Interviewer: What is the target, and where does the binder sit?

Designer: It is a BrnT family toxin from Pseudomonadota. The binder, a nanobody, is modelled against its N-terminal strand, a helix with the following loop, and neighboring strands. All structures and binding effects here are inferred by computation, not observed.

Interviewer: The target sequence is: MLFEWDEHKNRINQAKHGIDFELASLVFLDPDLLSELDHRYTYLEERWKTTGLVEDGLICVGHTVENDDDEENIRLITARAASSNEARRYRINRGNERGIACVKIS

The starting nanobody, numbered sequentially rather than by an antibody scheme, is: EVQLVESGGGLVQPGRSLTLSCAASGFTGDNEPVGWYRQAPGKQRELVAAITQSFILIADSVKGRFTISRDNAKNSIYLQMNSLRPEDTALYYCAALKRDNGRFLFYWGQGTQVTVSS

Modelled complex:
């Protein structure tokens, strides 16, 4: 699994939201992450929103997922603080997945 | 079958070192993100260290004391813990992130206990 981005977009995102894409990729290390299809792009491209806890804040990352044979590429497009609705859905999802350390997923 | 097995935990005195090992089996990816997480009684689980294809992360609370490494030939991930403190006492888990059927899934070990006490 590789993380990639356009460096010009990374600089714009850091200036606008205070989040660079290297930091944003840490959302994928949150075991309680919530990944949702972004329906605003249904006829353009398949885009995802992944919400997760990074350091001391919830962030929402807009990205694509592309497969090259035996490697998945996560292309970061946007990263910002999670909205109140996104944070609510994150907490609901975490409540349903509560006790990951006590529950084995197979 | 994806399986992760932690080892190397134990009871140690403050200031000592431990090396935790995470042996992975049942998947062939050597590029999957892997993290070490810990949970102390009554506390939330926290990320301690992680290794991806692009970078290594060490949590601020253990920076300068803990390091993470990967040996792809042995399909193993190591957490080197130096200068251990009583607040490092926790159940330590390794977990791997994999995408399966369009979903991000974490695969967890059973955990290994680390206890730092005089």
């Amino acid at each position: 699994m590789l993380f990639e981005w356009d460096e010009h977009k990374n600089r714009i995102n850091q200036a606008k939201h205070g989040i660079d894409f290297e930091l944003a990729s840490l959302v994928f290390l949150d075991p309680d992450l919530l990944s949702e299809l972004d329906h605003r792009y249904t006829y353009l491209e398949e885009r995802w929103k992944t919400t997760g806890l990074v350091e001391d804040g919830l962030i929402c990352v807009g990205h694509t997922v592309e497969n090259d044979d035996d490697e998945e590429n996560i292309r970061l497009i946007t990263a910002r603080a999670a909205s109140s609705n996104e944070a609510r859905r994150y907490r609901i999802n975490r409540g349903n997945e509560r006790g990951i350390a006590c529950v084995k997923i197979s | 079958e994806v399986q992760l097995v932690e080892s190397g935990g134990g009871l140690v005195q403050p200031g000592r070192s431990l090396t935790l090992s995470c042996a992975a089996s049942g998947f062939t990816g050597d590029n999957e993100p892997v993290g070490w997480y810990r949970q102390a009684p009554g506390k939330q689980r926290e990320l301690v260290a992680a290794i991806t294809q692009s970078f290594i992360l060490i949590a601020d609370s253990v920076k300068g004391r803990f390091t993470i490494s990967r040996d792809n030939a042995k399909n193993s991930i190591y957490l080197q813990m130096n200068s251990l403190r009583p607040e490092d006492t926790a159940l330590y888990y390794c977990a791997a992130l994999k995408r399966d059927n369009g979903r991000f899934l974490f695969y967890w070990g059973q955990g290994t206990q680390v206890t730092v006490s005089s």

What does T28N + N31T + G102R do?

Designer: In the binder's CDR1, T28 has no stable contact, while N31 hydrogen bonds to target M1 and E71. In CDR3, G102 grazes target W48. Predicted binding is improved, and this mutant becomes the parent sequence. N28 stays free, T31 keeps the backbone bond to M1, and R102 packs against W48 and forms a salt bridge with target E46. Arginine's reach and charge plausibly help, though no mutation is isolated.

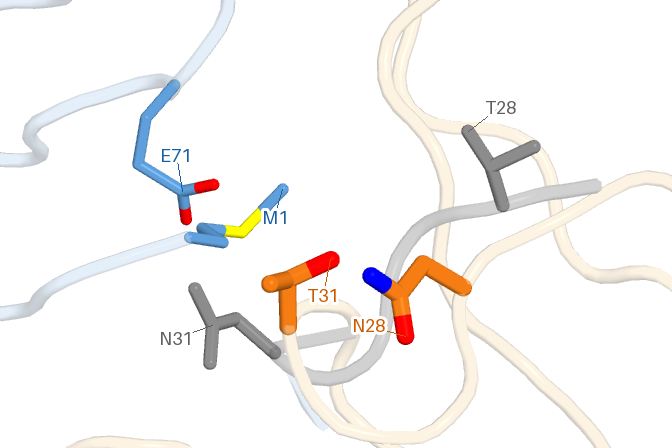
N31T and T28N are shown with target M1 and E71, with old side chains gray, new ones orange and target residues blue. The close-ups each come from a single predicted structure, whose polar contacts are dashed; the text counts only contacts that most of the models share.

Interviewer: What about L97V + R99W in CDR3?

Designer: L97 touches target M1 and F28, and R99 touches target V65 and E72. The pair is predicted to stabilize the complex and is carried forward. V97 keeps only M1, while W99 retains both partners and adds target W48 and a backbone hydrogen bond to E72. The broad indole may cover this partly nonpolar patch better than arginine.

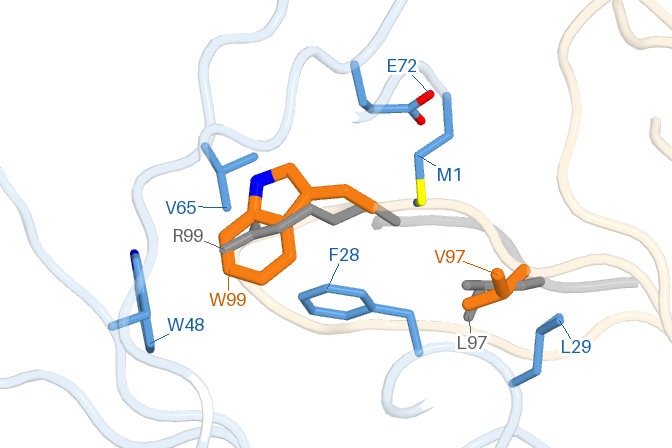
R99W and L97V are shown with target M1, F28, W48, V65 and E72.

Interviewer: How does T31K + F104Y + L105W + F106M fare?

Designer: T31 contacts target L2 and E71, and L105 has no steady partner. In CDR3, F104 nestles among target M1, F28, L33, S35, H63 and I74, while F106 covers target L29, D30, P31 and L33. Predicted affinity decreases sharply. K31 loses E71, Y104 loses H63, and M106 loses D30 and L33. Thinner packing under CDR3 may contribute.

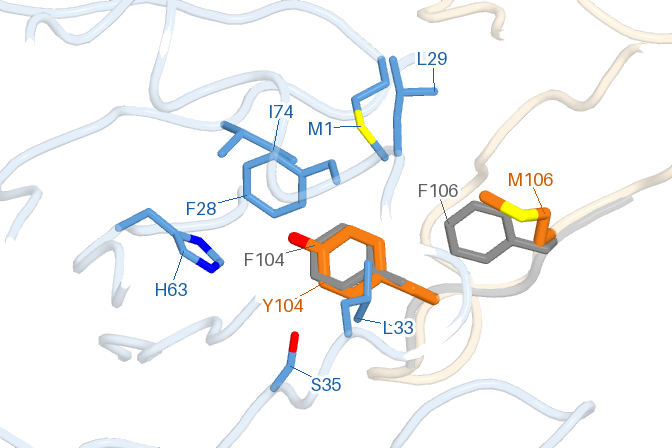
F104Y and F106M appear with target M1, F28, L29, L33 and H63.

Interviewer: And T52L + R103W?

Designer: T52 in CDR2 rests on target F3, and R103 in CDR3 forms a salt bridge with target E97. The mutant scores below the parent sequence. L52 adds target S25 and L29, but W103 finds no lasting partner, and binder R102 also loses its salt bridge. The lost charge pairs may outweigh the added packing.

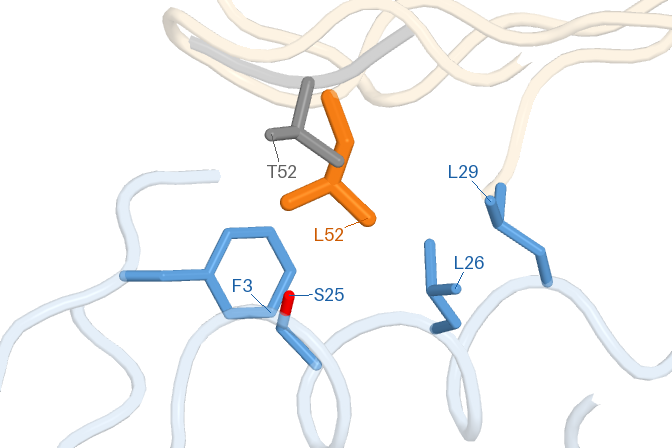
T52L is shown with target F3, S25, L26 and L29.

Interviewer: What happens with N28T + E32N + F55A + K98L?

Designer: N28 is free, E32 bonds to target M1's backbone, F55 lies against target E22 and L26, and K98 pairs with target E72. Predicted binding is essentially unchanged, so the parent sequence stays. N32, A55 and L98 only skim the target. The old contacts may be dispensable, or removing repulsion between binder E32 and target E72 may offset their loss.

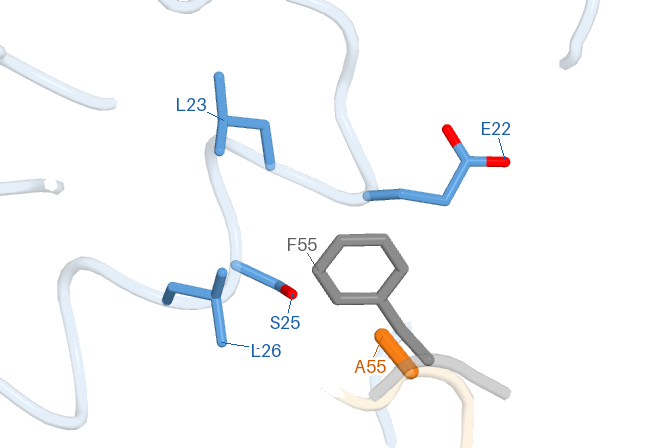
F55A appears with target E22, S25 and L26.

Interviewer: What of Q53D + W99Y + L105V + F106T?

Designer: Q53 touches target L2 and bonds to F3's backbone, W99 spans target W48, V65 and E72, L105 is free, and F106 covers the target loop around P31. The combination is computed to be strongly unfavorable. D53 loses the F3 bond, and Y99 loses W48 and the E72 bond. T106 bonds to target D30's backbone but gives up L29 and L33. Shrinking two large aromatics is the likely cost.

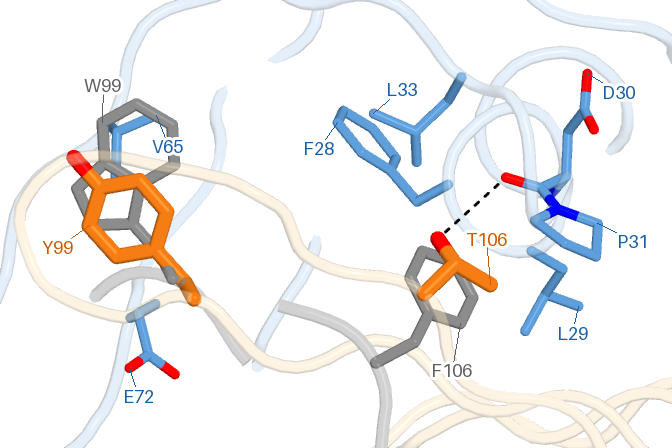
F106T and W99Y are shown with target L29, D30, P31, L33, V65 and E72.

Interviewer: And F55Y + L57N in CDR2?

Designer: Both old residues touch target L26, and F55 also meets E22. This mutant scores about level with the parent sequence and is not kept. Y55 hydrogen bonds to target S25 and E22's backbone, while N57 still touches L26. The new bonds may merely replace bonds to water.

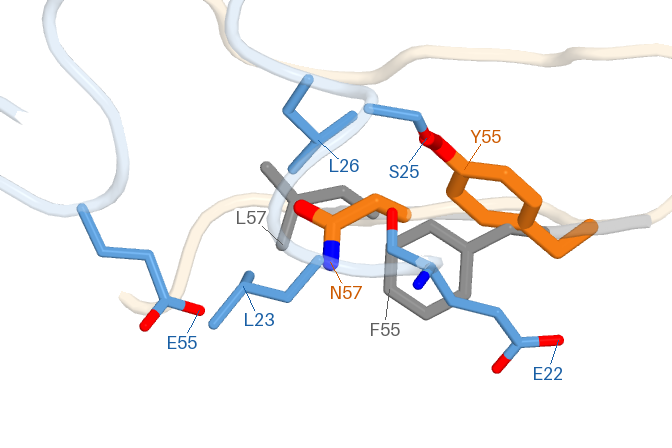
F55Y and L57N appear with target E22, S25 and L26.

Interviewer: What does G35E + S54G + R103S do?

Designer: G35 grazes target L29, S54 grazes target E22, and R103 pairs with target E97. Predicted binding is greatly reduced. No reliable binding arrangement emerges, so contacts cannot explain it. Possibly glutamate brings bulk and charge too near the nonpolar L29, while serine cannot replace the salt bridge.

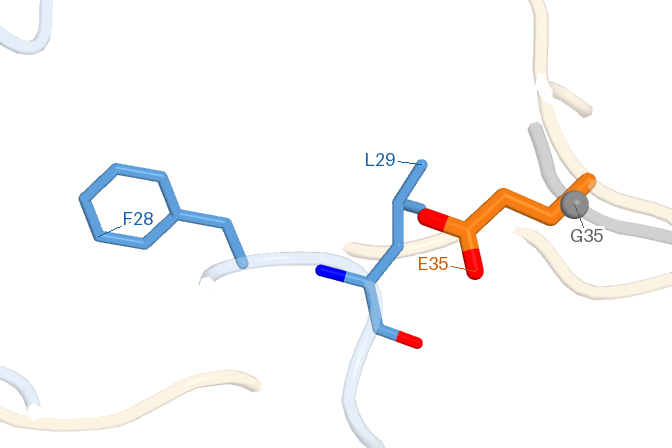
G35E is overlaid on the parent sequence's pose, with target F28 and L29.

Interviewer: How about V34Y + F55D + V97L?

Designer: V34 lightly touches target L29, F55 contacts target E22 and L26, and V97 meets target M1. These mutations are predicted to destabilize the complex. The binder shifts, with Y34 against L29 and L97 still on M1. D55 loses the packing and sits near the acidic E22, so repulsion is a plausible cause.

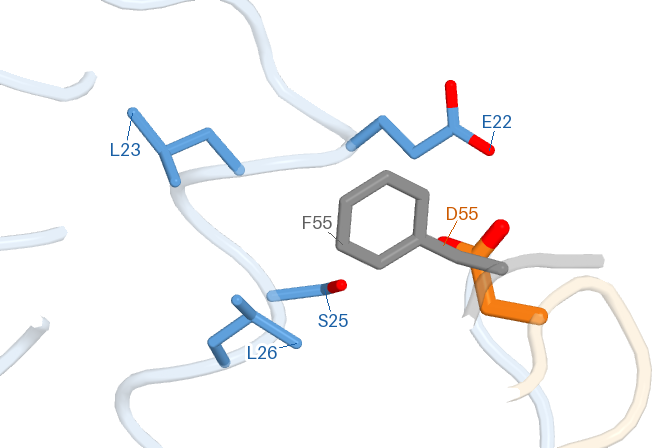
F55D is shown with target E22, S25 and L26.

Interviewer: And F55W + V97I + W99Q + R103L?

Designer: F55 sits on the target helix, V97 on target M1, W99 on the target's W48 patch, and R103 beside target E97. The mutant scores far below the parent sequence. The binder moves, W55 reaches target F3, S25, L26 and L29, and I97 keeps M1. However, Q99 retains only target V65, and L103 has no salt bridge. The CDR3 losses probably dominate.

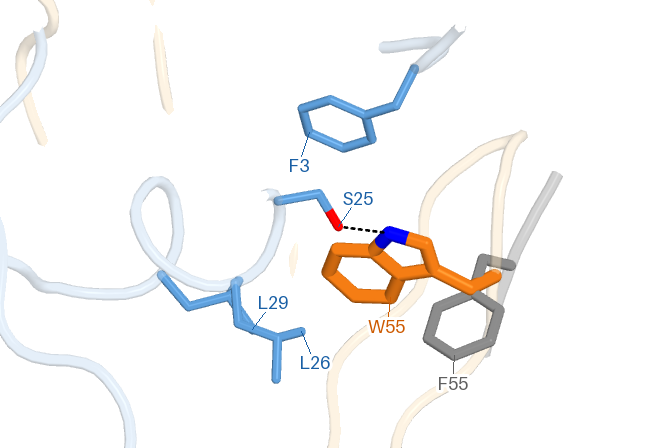
F55W appears with target F3, S25, L26 and L29, with the old binder overlaid on the new pose.

Interviewer: What follows from T52V + F55R + K98D + R102K?

Designer: T52 touches target F3 and F55 the helix, while K98 and R102 pair with target E72 and E46. Predicted affinity decreases. V52 adds target L29, R55 forms a salt bridge with target E22, and K102 preserves arginine's contacts. D98, though, turns attraction to E72 into repulsion, which may outweigh those gains.

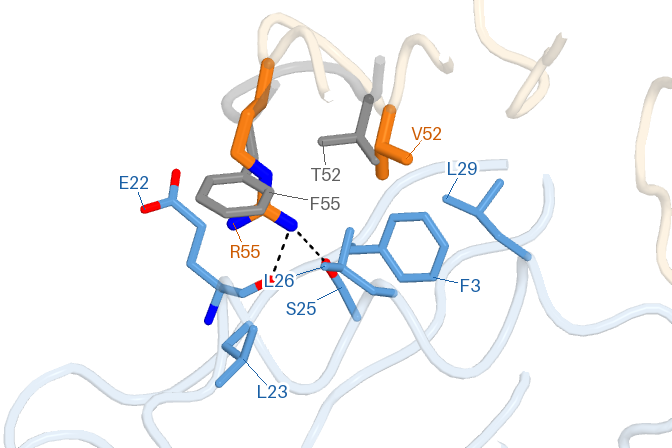
F55R and T52V are shown with target F3, E22, L26 and L29.

Interviewer: What about Q53D + S54V + F55A + L57G?

Designer: In this CDR2 stretch, Q53 contacts target L2 and F3, S54 grazes target E22, and F55 and L57 lean on target L26. The set is computed to be favorable and becomes the parent sequence. D53 keeps glutamine's contacts, V54 packs against target F3 and W5, A55 still meets E22 and L26, and G57 only brushes L26. Binder T52 gains a hydrogen bond to target S25. Valine's nonpolar contacts and its smaller neighbors may together seat the loop better.

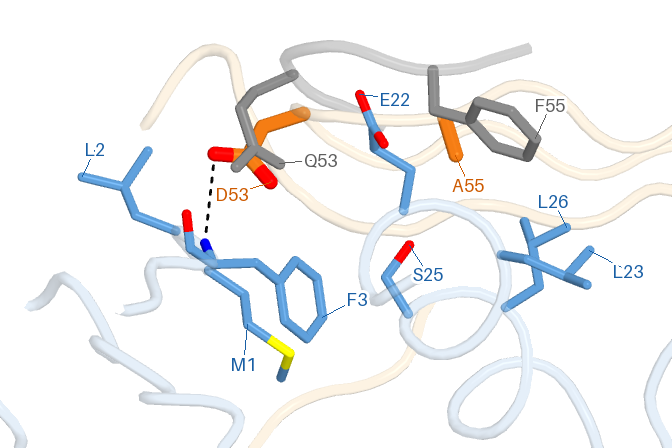
F55A and Q53D appear with target L2, F3, E22 and L26.

Interviewer: How does G29S + F104M compare?

Designer: G29 has no stable contact, and F104 fills the pocket around target F28 and L33. Predicted binding is about unchanged, and the parent sequence stays. S29 is also free, while M104 keeps target M1, F28 and L33 but loses S35, H63 and I74. A flexible, nonpolar methionine seems to cover enough of the pocket.

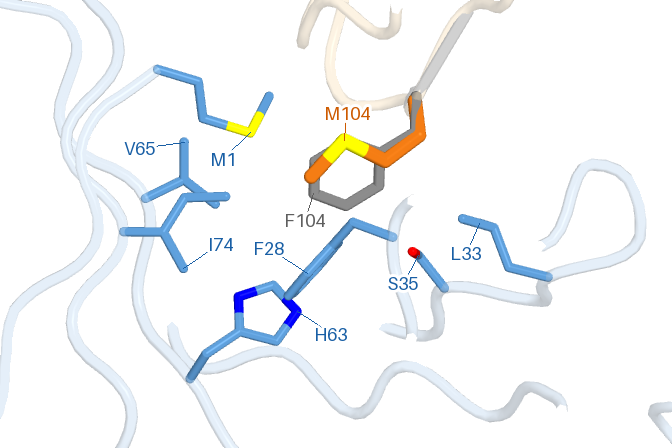
F104M is shown with target M1, F28, L33, S35, H63 and I74.

Interviewer: And T31R + G35Q?

Designer: T31 bonds to target M1 and E71 and touches L2, while G35 lies near target L29. Predicted binding is reduced. R31 keeps only L2, and binder E32 loses its bond to M1. Q35 packs against L29 and bonds to its backbone, yet a side chain may be awkward to fit here.

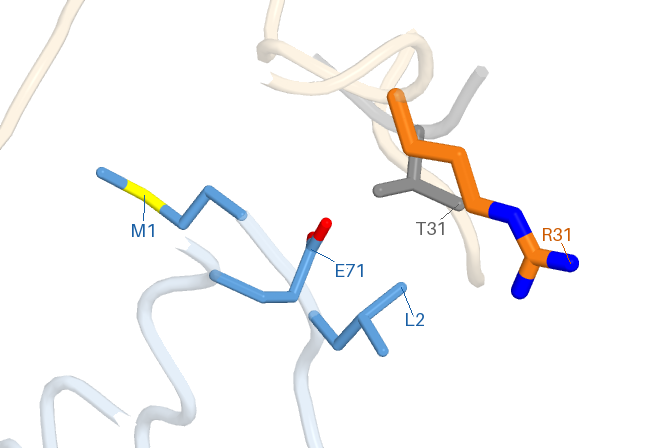
T31R appears with target M1, L2 and E71.

Interviewer: What of V34M + G35K + I56F + F104L?

Designer: V34 and G35 skim target L29, I56 skims target L26, and F104 occupies its pocket. The mutant is predicted to destabilize the complex severely. M34 and F56 remain marginal, and L104 keeps only target F28 and L33. K35 bonds to L29's backbone, while binder Y37 loses its own bond there. Crowding at position 35 and an underfilled pocket could both contribute.

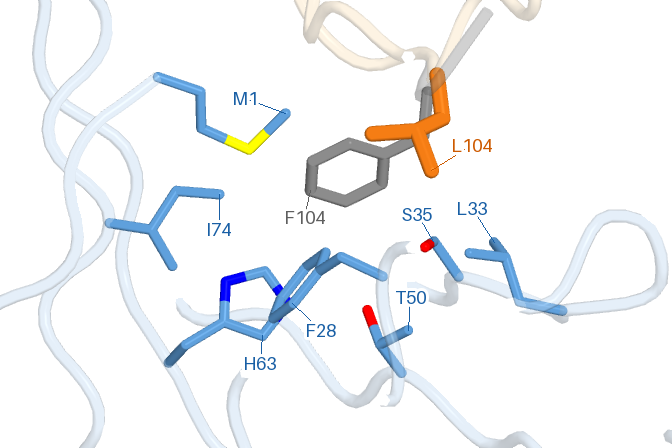
F104L is shown with target M1, F28, L33, H63 and I74.

Interviewer: What happens with N28L + T31V + W99Q + F104L?

Designer: N28 grazes target E71, T31 bonds to target M1 and E71, W99 spans target W48, V65 and E72, and F104 sits in its pocket. The result is computed to be unfavorable. L28 is free, V31 loses both bonds, Q99 contacts only E72, and L104 again holds just target F28 and L33. Diminished CDR3 packing is a likely reason.

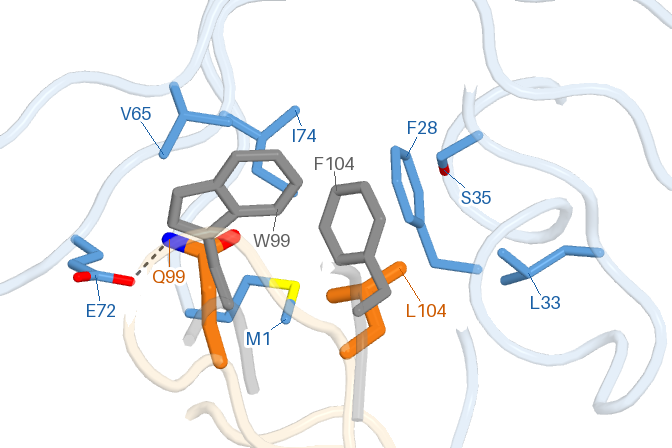
F104L and W99Q appear with target F28, L33, V65 and E72.

Interviewer: And G29N + T31Y?

Designer: G29 is free, while T31 touches target L2 and bonds to M1 and E71. Predicted affinity stays about the same, and the mutant is not kept. N29 has no steady partner, and Y31 retains only L2. Threonine's hydrogen bonds therefore seem dispensable, and probably do not alone explain the earlier declines.

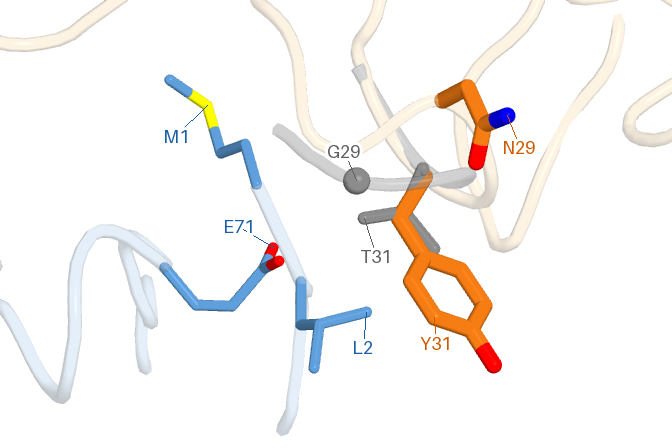
T31Y and G29N are shown with target M1, L2 and E71.

Interviewer: Which design is best overall?

Designer: The one carrying T28N + N31T + Q53D + S54V + F55A + L57G + L97V + R99W + G102R. It scores far above the start, with a confidently predicted interface.

Its sequence is: EVQLVESGGGLVQPGRSLTLSCAASGFNGDTEPVGWYRQAPGKQRELVAAITDVAIGIADSVKGRFTISRDNAKNSIYLQMNSLRPEDTALYYCAAVKWDNRRFLFYWGQGTQVTVSS

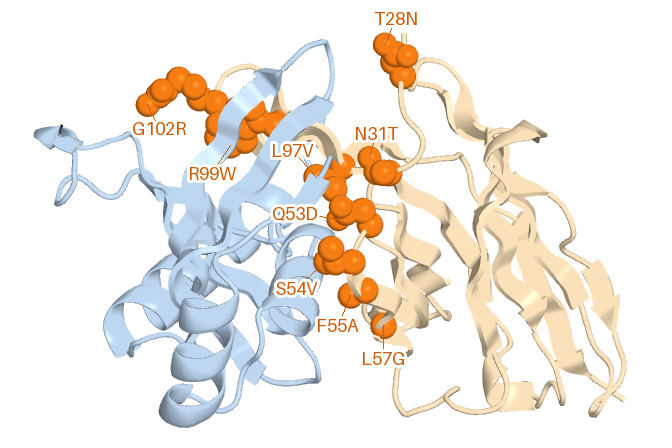
The final complex is shown with the target pale blue, the binder pale orange and side chains that differ from the start as orange spheres.

Interviewer: What does this target want from a binder?

Designer: The predictions favor large nonpolar side chains in CDR3: tryptophan at 99 against target W48 and V65, phenylalanine at 106 over the target's P31 loop, and phenylalanine or methionine in the pocket at 104. Around them, binder K98, R102 and R103 offer positive charges to target E72, E46 and E97, while framework Y37, R45 and W108 meet target P31. In CDR2 they favor compact residues, with threonine at 52 and valine at 54 against target F3 and W5.

Binder positions 31 and 55 tolerate some variety. The predictions disfavor mutants that replace binder G35, W99, R103 or F106, put leucine at 104, or place aspartate at 55 or 98 beside target glutamates. Because the mutations come in groups, each preference remains an inference.